Mutations in an antibody Fv modelled against an MmcQ/YjbR family protein

The target is an MmcQ/YjbR family DNA-binding protein from Euryhalocaulis.

Target sequence: MTLDEFNAACGALQATDLTHPFGPETFIWKVGGKMFAGGSQPAGQGFAKVSFKVPDDTFEILTQEDGVIPAPYMARAKWIQVATADGMANDAIADYLAFSHKTYAAKLTRAKRAELGLD

Starting Fv, with heavy (H:) and light (L:) chains each numbered sequentially and unprefixed residues denoting the target: VH: QVQLVQSGGGVVQPGRSLKLSCLASGYDFSEHWFNWVKQRPGRGLEWIGRIYYSNGEIHYNQDFKDRFTISRDKSKNTLYLQMNSLRPEDTAVYYCARLIYFGGLDWGQGTLVTVSS VL: DIQMTQSPSTLSASVGDRVTITCKASENVYDLLSWYQQKPGKAPKLLIYGDDILHTGVPSRFSGSGSGTDFTLTISSLQPDDFATYYCGQTESVPLTFGQGTKVEVK

Here is the predicted structure of the unmutated complex.
């Protein structure tokens, strides 16, 4: 997945914002102000390293795959990082991004979710 | 696993200058903000400023930018705080701290600076 | 500038107590809120970042919760090692700002 594809997939989810709180090379996507995904593309690479929340049971399985690691700084929250170009198919990444988005949207108050249309 | 080891503190007279060092050890810290934070005795934490290690971009707290300069030397993996025209109210412990991804500060051990005549 | 206000300023507690410290931001800091523990003569120690993520090596009796402007640090069962001063801090915008601190002391 390229950085542009990552940003398009995150931007297509409801009530999302792109931010750079940790520097210009790191792309942090938020839903209702909660971080649900992060991405960066190493210079000269045709792919982005992307990180997101997965189901707790799935975390153990996925981190055994080539090209998928516990996300740096987020392993304790059961985030993975797809660290290679072929570590995960784009449609699988999109499905997990939607899961991560839903997980963090659920942590917003009922009023905030209604305001943002996150039912 | 980045560690921050600080040095360069001491007792100095008012009007003098002092340069504090913060040695970063470990790998791959170039895409991080490094902060300087002041703590006066019995007081809270006060942010001085930060530098983005990779490109050298600097943000200052306006209260400090006239007398304090932040820099880094990539060949020595070291961050610096240059403090000029020191005053008694500059007596404090000075921390360097790395902003980790997803938030939070990872602190060095601190360096005591005492300004007295 | 975003002002961070902690309460209480001082809290007396016994080992085994559930301890709750609150932090209020004057503006939305989203989830870029962190909690630190500091003991006399020591550097602050990161406990929680991203609002509710436990830093490596931090015991599970510590937890963070909240959103936007209102945040809570909870210690589920206070231990002798937990008597210290606690700070919240925001990294949403410059200047970075911290709460005034909460001293947790023996009852």
């Amino acid at each position: 997945m390229t950085l542009d594809e990552f940003n398009a997939a995150c931007g297509a989810l409801q009530a999302t914002d792109l931010t750079h709180p940790f520097g210009p090379e790191t792309f942090i996507w938020k839903v209702g102000g909660k971080m649900f995904a992060g991405g960066s593309q190493p210079a000269g690479q045709g792919f982005a390293k992307v990180s997101f929340k997965v189901p707790d049971d799935t975390f153990e399985i996925l981190t055994q795959e080539d090209g998928v690691i516990p996300a740096p700084y987020m392993a304790r929250a059961k985030w993975i990082q797809v660290a290679t170009a072929d570590g995960m198919a784009n449609d699988a990444i999109a499905d997990y991004l939607a899961f991560s988005h839903k997980t963090y949207a659920a942590k917003l108050t009922r009023a905030k979710r209604a305001e943002l249309g996150l039912d | 696993q980045v560690q921050l080891v600080q040095s360069g503190g001491g007792v100095v007279q008012p009007g003098r200058s002092l340069k504090l060092s913060c040695l970063a050890s470990g790998y791959d810290f170039s895409e991080h903000w490094f902060n300087w934070v002041k703590q006066r005795p019995g007081r809270g934490l006060e942010w001085i400023g930060r530098i983005y290690y990779s490109n050298g971009e600097i943000h200052y707290n306006q209260d400090f930018k006239d007398r304090f300069t932040i820099s880094r030397d990539k060949s020595k993996n070291t961050l610096y705080l240059q403090m000029n025209s020191l005053r008694p109210e500059d007596t404090a412990v000075y921390y360097c701290a790395r902003l980790i991804y997803f938030g939070g500060l990872d602190w060095g051990q601190g360096t005591l600076v005492t300004v007295s005549s | 500038d975003i002002q961070m206000t902690q309460s209480p300023s001082t809290l007396s507690a016994s080992v085994g107590d559930r301890v709750t410290i609150t932090c209020k931001a004057s503006e939305n800091v989203y989830d870029l809120l962190s909690w630190y523990q500091q003991k006399p003569g020591k550097a602050p120690k990161l406990l929680i970042y991203g609002d509710d993520i436990l830093h490596t090596g931090v015991p599970s009796r510590f937890s963070g919760s909240g959103s936007g402007t209102d945040f809570t640090l909870t210690i589920s069962s206070l231990q002798p090692d937990d008597f210290a001063t606690y700070y919240c801090g925001q990294t949403e915008s410059v200047p970075l700002t911290f709460g005034q601190g909460t001293k947790v002391e023996v009852k």

All structures and effects on binding described here were predicted by computation, and none was measured at the bench.

1. The first variant put arginine in place of H:Glu31, in CDR-H1, and valine in place of L:Ile53, in CDR-L2. The glutamate had lain against the target's Glu25, acid beside acid, and the isoleucine against Met74. The variant outperformed the starting design in silico and became the template. H:Arg31 formed a salt bridge with Glu25 and a hydrogen bond to the Gln41 backbone, while L:Val53 stayed on Met74. H:His32 lost touch with Tyr73, and H:Tyr52 no longer pressed against Glu25. Relief of charge repulsion may have contributed, but the mutations arrived together and neither can be given the credit.

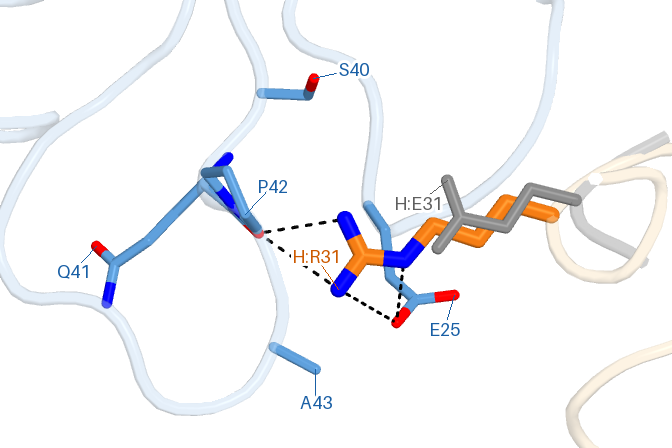
Arginine in place of H:Glu31 near Glu25 and Gln41, with the old side chain gray, the new one orange and target residues blue. The close-ups each come from a single predicted structure, whose polar contacts are dashed; some don't hold up in repeat predictions, and the text doesn't count them.

2. Tyrosine was tried in place of L:Leu32, a CDR-L1 residue nestled against Pro21, Phe22 and Met35. This variant underperformed the template in silico. The ring kept all three partners and reached Lys30, but a salt bridge that L:Asp31 made with that lysine in the template disappeared. The site probably suited the size and shape of leucine better, and the extra contact brought no net benefit.

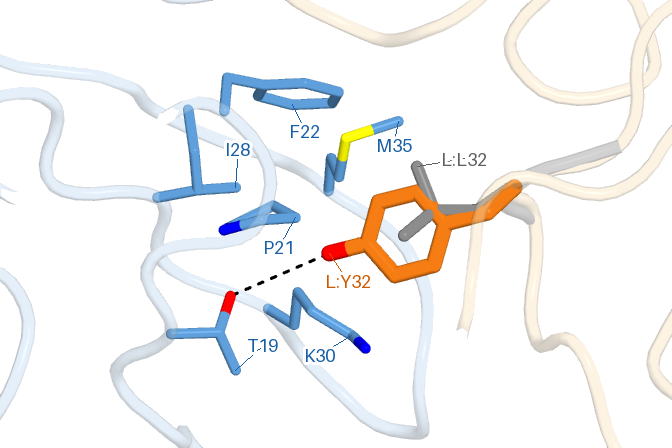
Tyrosine in place of L:Leu32, shown with Pro21, Phe22, Lys30 and Met35.

3. Asparagine went in place of L:Leu54, which rested against Arg76 from CDR-L2. In silico, the result underperformed. Asparagine only grazed Arg76, and the neighbouring L:His55 lost its backbone hydrogen bond to the same residue. Arginine offers a long nonpolar stem as well as a charge, and leucine may have used that surface to hold this stretch of the light chain in position.

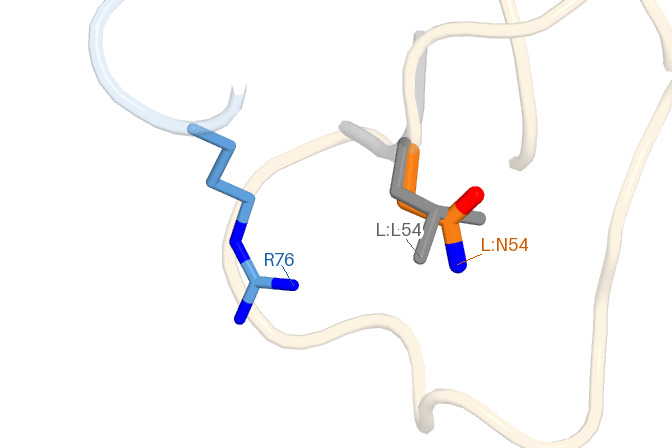
Asparagine in place of L:Leu54, beside Arg76.

4. Two adjacent CDR-H3 positions changed together, with tyrosine in place of H:Phe102 and phenylalanine in place of H:Gly103. The original phenylalanine sat among Ile28, Met35, Met74 and Trp79, whereas the glycine just brushed Phe22. The pair underperformed in silico by a wide margin. No reliable binding pose emerged, so new contacts could not be assigned. A hydroxyl may have been unwelcome in that hydrophobic cluster, or a ring may have been too much for the glycine position; the variant did not distinguish these possibilities.

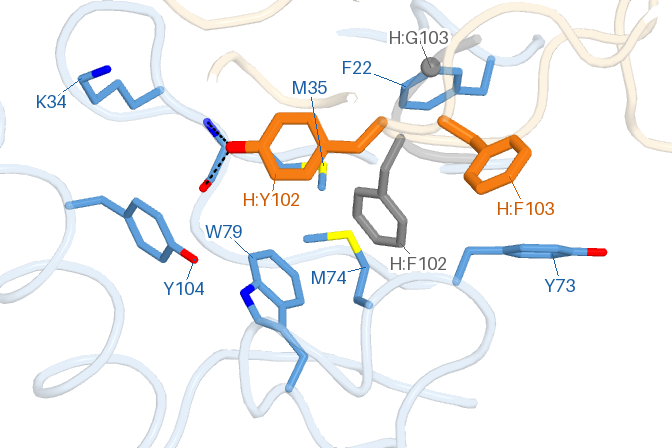
Tyrosine in place of H:Phe102 and phenylalanine in place of H:Gly103, with Phe22, Met35, Met74 and Trp79 among the target residues drawn.

5. This variant carried methionine in place of L:Tyr30, in CDR-L1, and phenylalanine in place of the framework residue L:Tyr49. The former tyrosine touched Gly33, and the latter lay against Tyr73 and hydrogen-bonded to its backbone. In silico performance was essentially unchanged, and the template was kept. L:Met30 still met Gly33. L:Phe49 gave up the hydrogen bond but contacted both Tyr73 and Met74, and L:Val53 picked up Ala77. Added nonpolar contact may have offset the lost bond, although opposing effects of the two mutations could not be excluded.

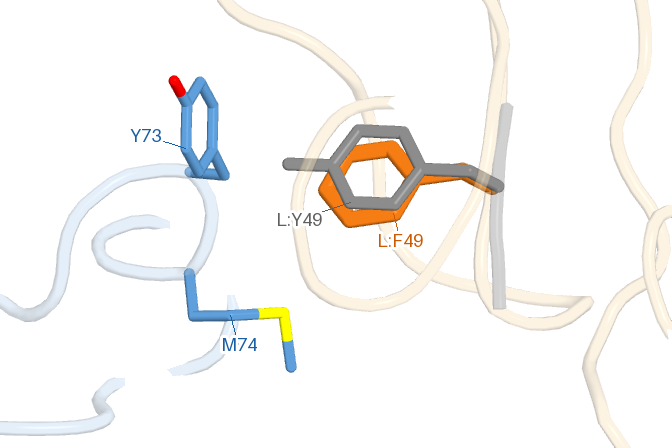
Phenylalanine in place of L:Tyr49, with Tyr73 and Met74.

6. Arginine was introduced in place of L:Asp51, the CDR-L2 residue that formed a salt bridge with Lys34. The template stayed, as this variant underperformed it in silico. Positive charge now stood next to Lys34, and the salt bridge between L:Asp31 and Lys30 was also lost. Turning an attraction into a repulsion along this lysine-rich part of the target was the likely cause.

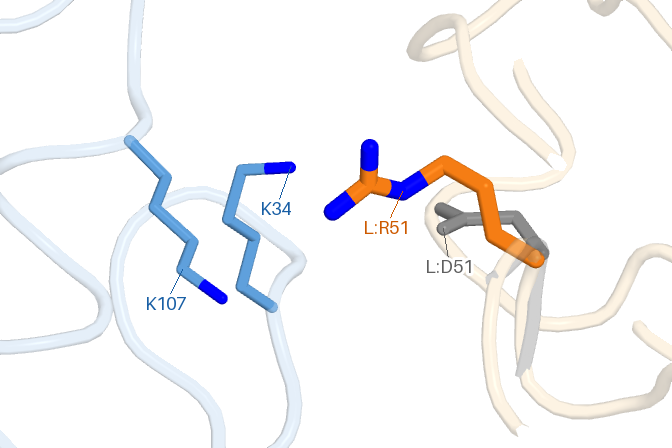
Arginine in place of L:Asp51, shown with Lys34 and Lys107.

7. Proline was put in place of H:Tyr53, a CDR-H2 residue with no persistent target contact. The mutation outperformed the template in silico and was carried forward. Proline made no lasting contact either, but the adjacent H:Ser54 gained a hydrogen bond to Glu25. Because proline restricts the backbone, it may have settled the loop in a shape that presented the serine to the target.

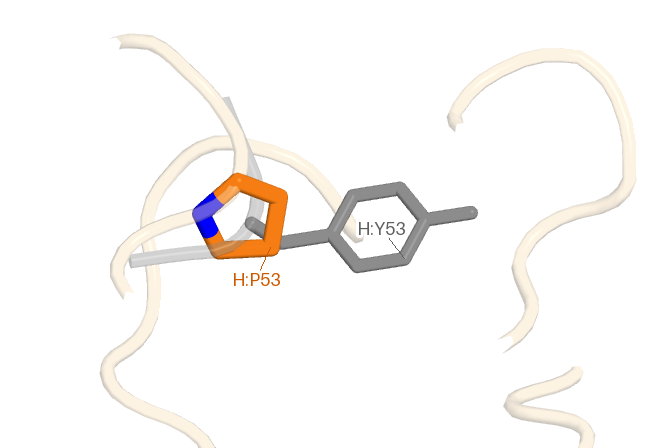
Proline in place of H:Tyr53, with no target residue near enough to be drawn.

8. Next door, phenylalanine went in place of H:Tyr52, whose ring lay over Gly23 and Pro24 and which hydrogen-bonded to Glu25. Against the proline-bearing template, this variant underperformed severely in silico. The ring kept its contacts, but its bond to Glu25 was gone, and so was the one from H:Ser54. Since the residues differ only by a hydroxyl, that group probably anchored a small hydrogen-bond network around the target's carboxylate.

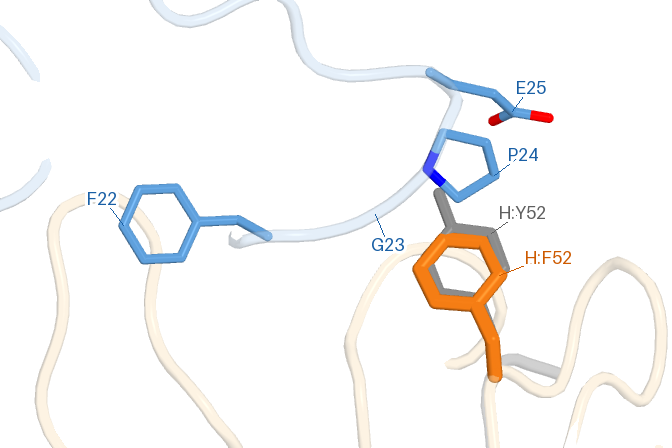
Phenylalanine in place of H:Tyr52, alongside Phe22, Gly23, Pro24 and Glu25.

9. Leucine was tested in place of H:Phe102, the CDR-H3 contact for Ile28, Met35, Met74 and Trp79. A large in silico underperformance followed, and the complex could not be modelled with confidence. This mutation stood alone, so it showed that hydrophobicity by itself was insufficient here. The cluster, drawn mostly from the target's strands, seemed to need the larger, flat phenyl ring.

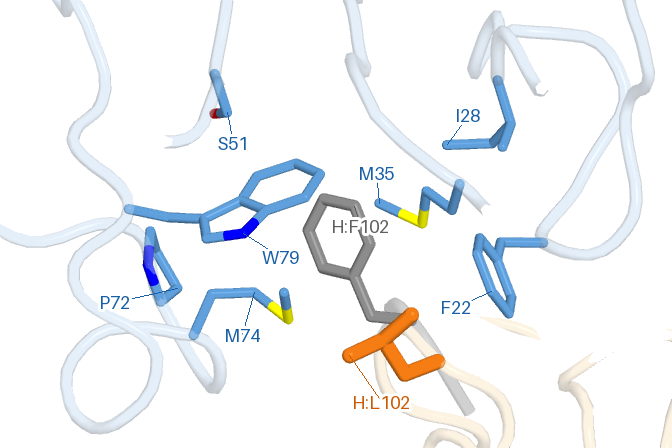
Leucine in place of H:Phe102, with Ile28, Met35, Met74 and Trp79 among the surrounding target residues.

10. Asparagine was tried in place of L:Tyr30, which touched only Gly33. This variant outperformed the template in silico and replaced it. L:Asn30 met the same glycine and gained no new partner, so the contacts did not explain the improvement. A small polar residue may simply have sat more comfortably there than tyrosine or the methionine of variant 5.

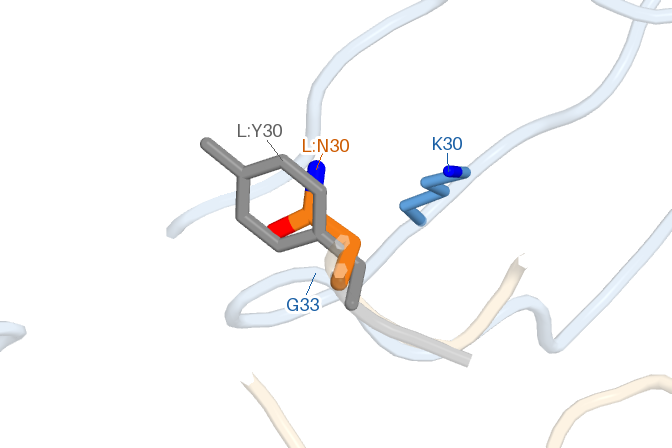
Asparagine in place of L:Tyr30, near Lys30 and Gly33.

11. In CDR-H3, aspartate went in place of H:Arg98, which hydrogen-bonded to Tyr73. The variant ran about level with the template in silico and was not adopted. Aspartate made no sustained contact with the target. The hydrogen bond therefore appeared dispensable, perhaps because H:Ile100, H:Tyr101 and L:Tyr49 also held Tyr73.

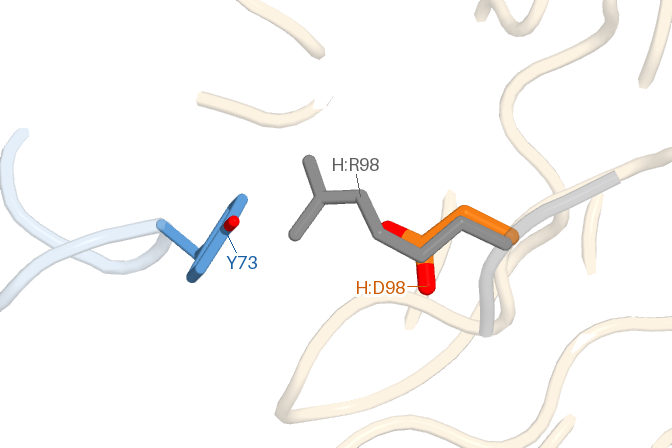
Aspartate in place of H:Arg98, shown with Tyr73.

12. Isoleucine was put in place of both L:Leu32, which contacted Pro21, Phe22 and Met35, and L:Leu54, which contacted Arg76. Together the mutations underperformed heavily in silico. L:Ile32 retained Phe22 and Met35 but lost Pro21, while L:Ile54 remained against Arg76. Isoleucine branches closer to the backbone than leucine and so fills space differently. The missing Pro21 contact hinted at a poorer fit at position 32, but the penalty could not be assigned to either mutation alone.

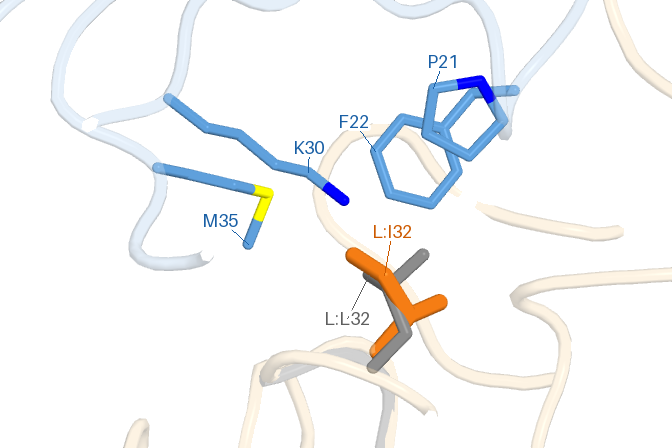
Isoleucine in place of L:Leu32, with Pro21, Phe22, Lys30 and Met35.

13. Leucine went in place of L:Asp31, a CDR-L1 residue that in this template lay against Met35 and hydrogen-bonded to its backbone. The variant greatly underperformed in silico. Leucine lost both interactions and touched Lys34 instead. Although similar in size to aspartate, it has no side-chain hydrogen-bond acceptor, and it probably left a backbone group on this target strand without a partner.

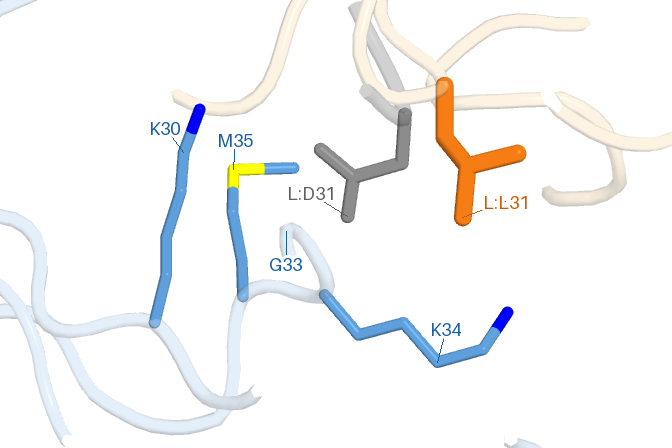
Leucine in place of L:Asp31, near Lys30, Gly33, Lys34 and Met35.

14. Tyrosine was tried in place of H:Arg31, which lay along Glu25, formed a salt bridge with it and hydrogen-bonded to the Gln41 backbone. The in silico result was much the same, leaving the template in place. Tyrosine kept the contact with Glu25 without either polar bond, and H:Tyr52 again pressed against that glutamate. Either this packing compensated, or the salt bridge had been worth less than it looked.

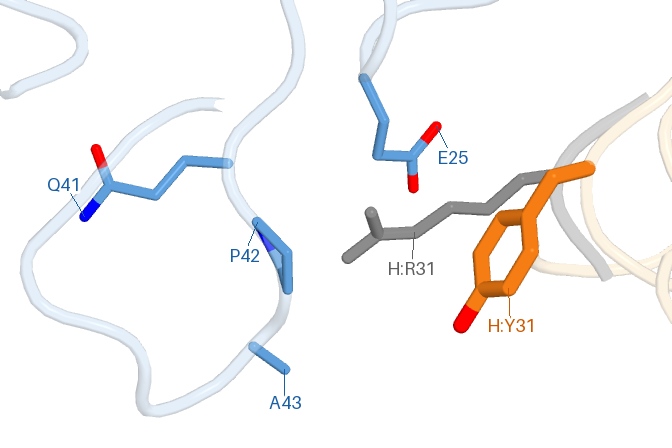
Tyrosine in place of H:Arg31, with Glu25, Gln41, Pro42 and Ala43.

15. Glutamate was introduced in place of L:Leu32, the residue against Pro21, Phe22 and Met35. It underperformed the template in silico. Glutamate kept those partners and added a salt bridge to Lys30, and L:Asp31 gained a main-chain hydrogen bond with Gly33, but H:Tyr101 lost Phe22. The new polar bonds probably did not repay the cost of putting a charge against a nonpolar patch.

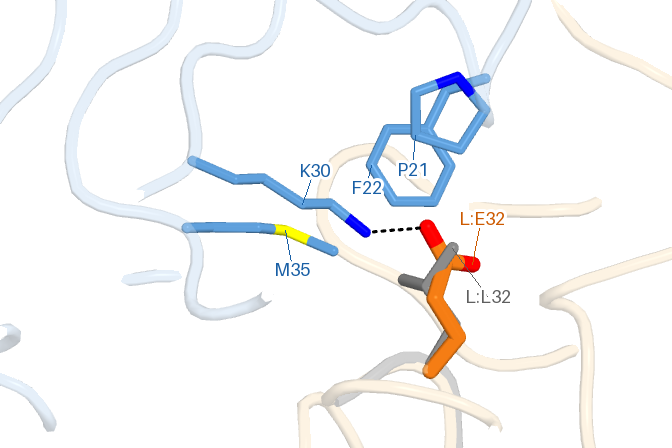
Glutamate in place of L:Leu32, among Pro21, Phe22, Lys30 and Met35.

16. This variant restored glutamate in place of H:Arg31 and put leucine in place of H:Tyr101, in CDR-H3. The arginine had engaged Glu25 and the Gln41 backbone, and the tyrosine had touched Phe22 and Tyr73. The combination matched the template in silico, near enough, and was not retained. H:Glu31 again brought like charge close to Glu25, while H:Leu101 kept both aromatic partners. Unless the leucine masked a penalty, the charge at position 31 mattered little in this background, a further reason for caution about variant 1.

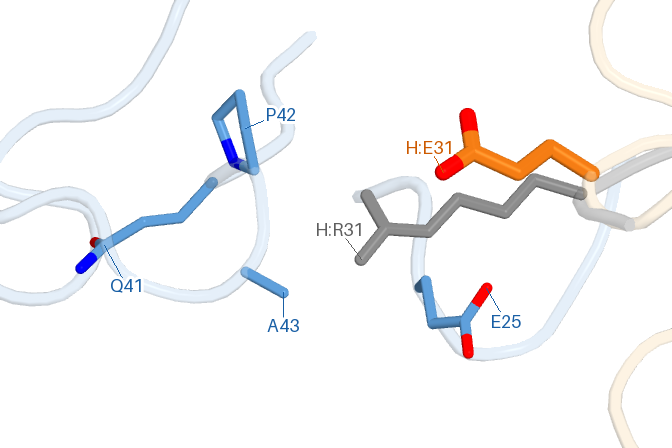
Glutamate in place of H:Arg31, shown with Glu25, Gln41, Pro42 and Ala43.

The best design was variant 10, which carried H:Arg31, H:Pro53, L:Asn30 and L:Val53. It far outperformed the starting Fv in silico, and its interface was predicted with confidence.

Final sequence: VH: QVQLVQSGGGVVQPGRSLKLSCLASGYDFSRHWFNWVKQRPGRGLEWIGRIYPSNGEIHYNQDFKDRFTISRDKSKNTLYLQMNSLRPEDTAVYYCARLIYFGGLDWGQGTLVTVSS VL: DIQMTQSPSTLSASVGDRVTITCKASENVNDLLSWYQQKPGKAPKLLIYGDDVLHTGVPSRFSGSGSGTDFTLTISSLQPDDFATYYCGQTESVPLTFGQGTKVEVK

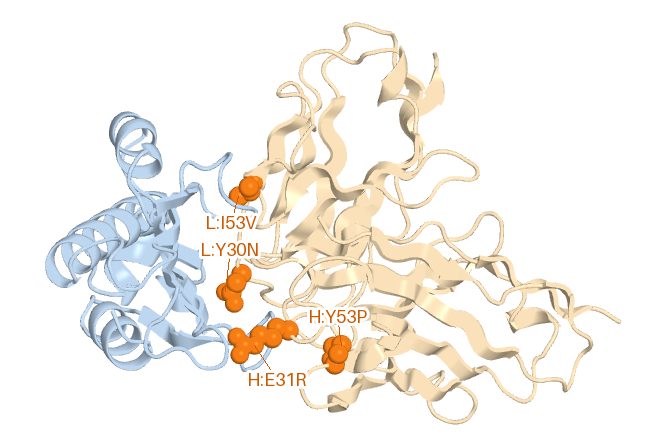
The whole final complex, with the target pale blue, the binder pale orange and side chains that differ from the start as orange spheres.

For this target, the predictions favored phenylalanine at H:102 against Ile28, Met35, Met74 and Trp79, and leucine at L:32 against Pro21, Phe22 and Met35. Shape seemed to matter as much as hydrophobicity at both. They also favored two polar anchors, the H:Tyr52 hydroxyl on Glu25 and L:Asp31 on the Met35 backbone. Leucine at L:54 suited Arg76, and an acid at L:51 suited Lys34. The final model added salt bridges from L:Asp52 to Lys107 and from L:Glu92 to Lys30, though neither was probed by mutation.

Around this core, the predictions preferred proline at H:53 and asparagine at L:30, neither of which added a contact of its own. H:31 and H:98 looked tolerant, as did L:49 and H:101, although those two were changed only in pairs. The models argued against shrinking H:Phe102, making either polar anchor nonpolar, placing positive charge beside Lys34, or trading the two light-chain leucines for polar or differently shaped residues, even where the replacement offered more contacts.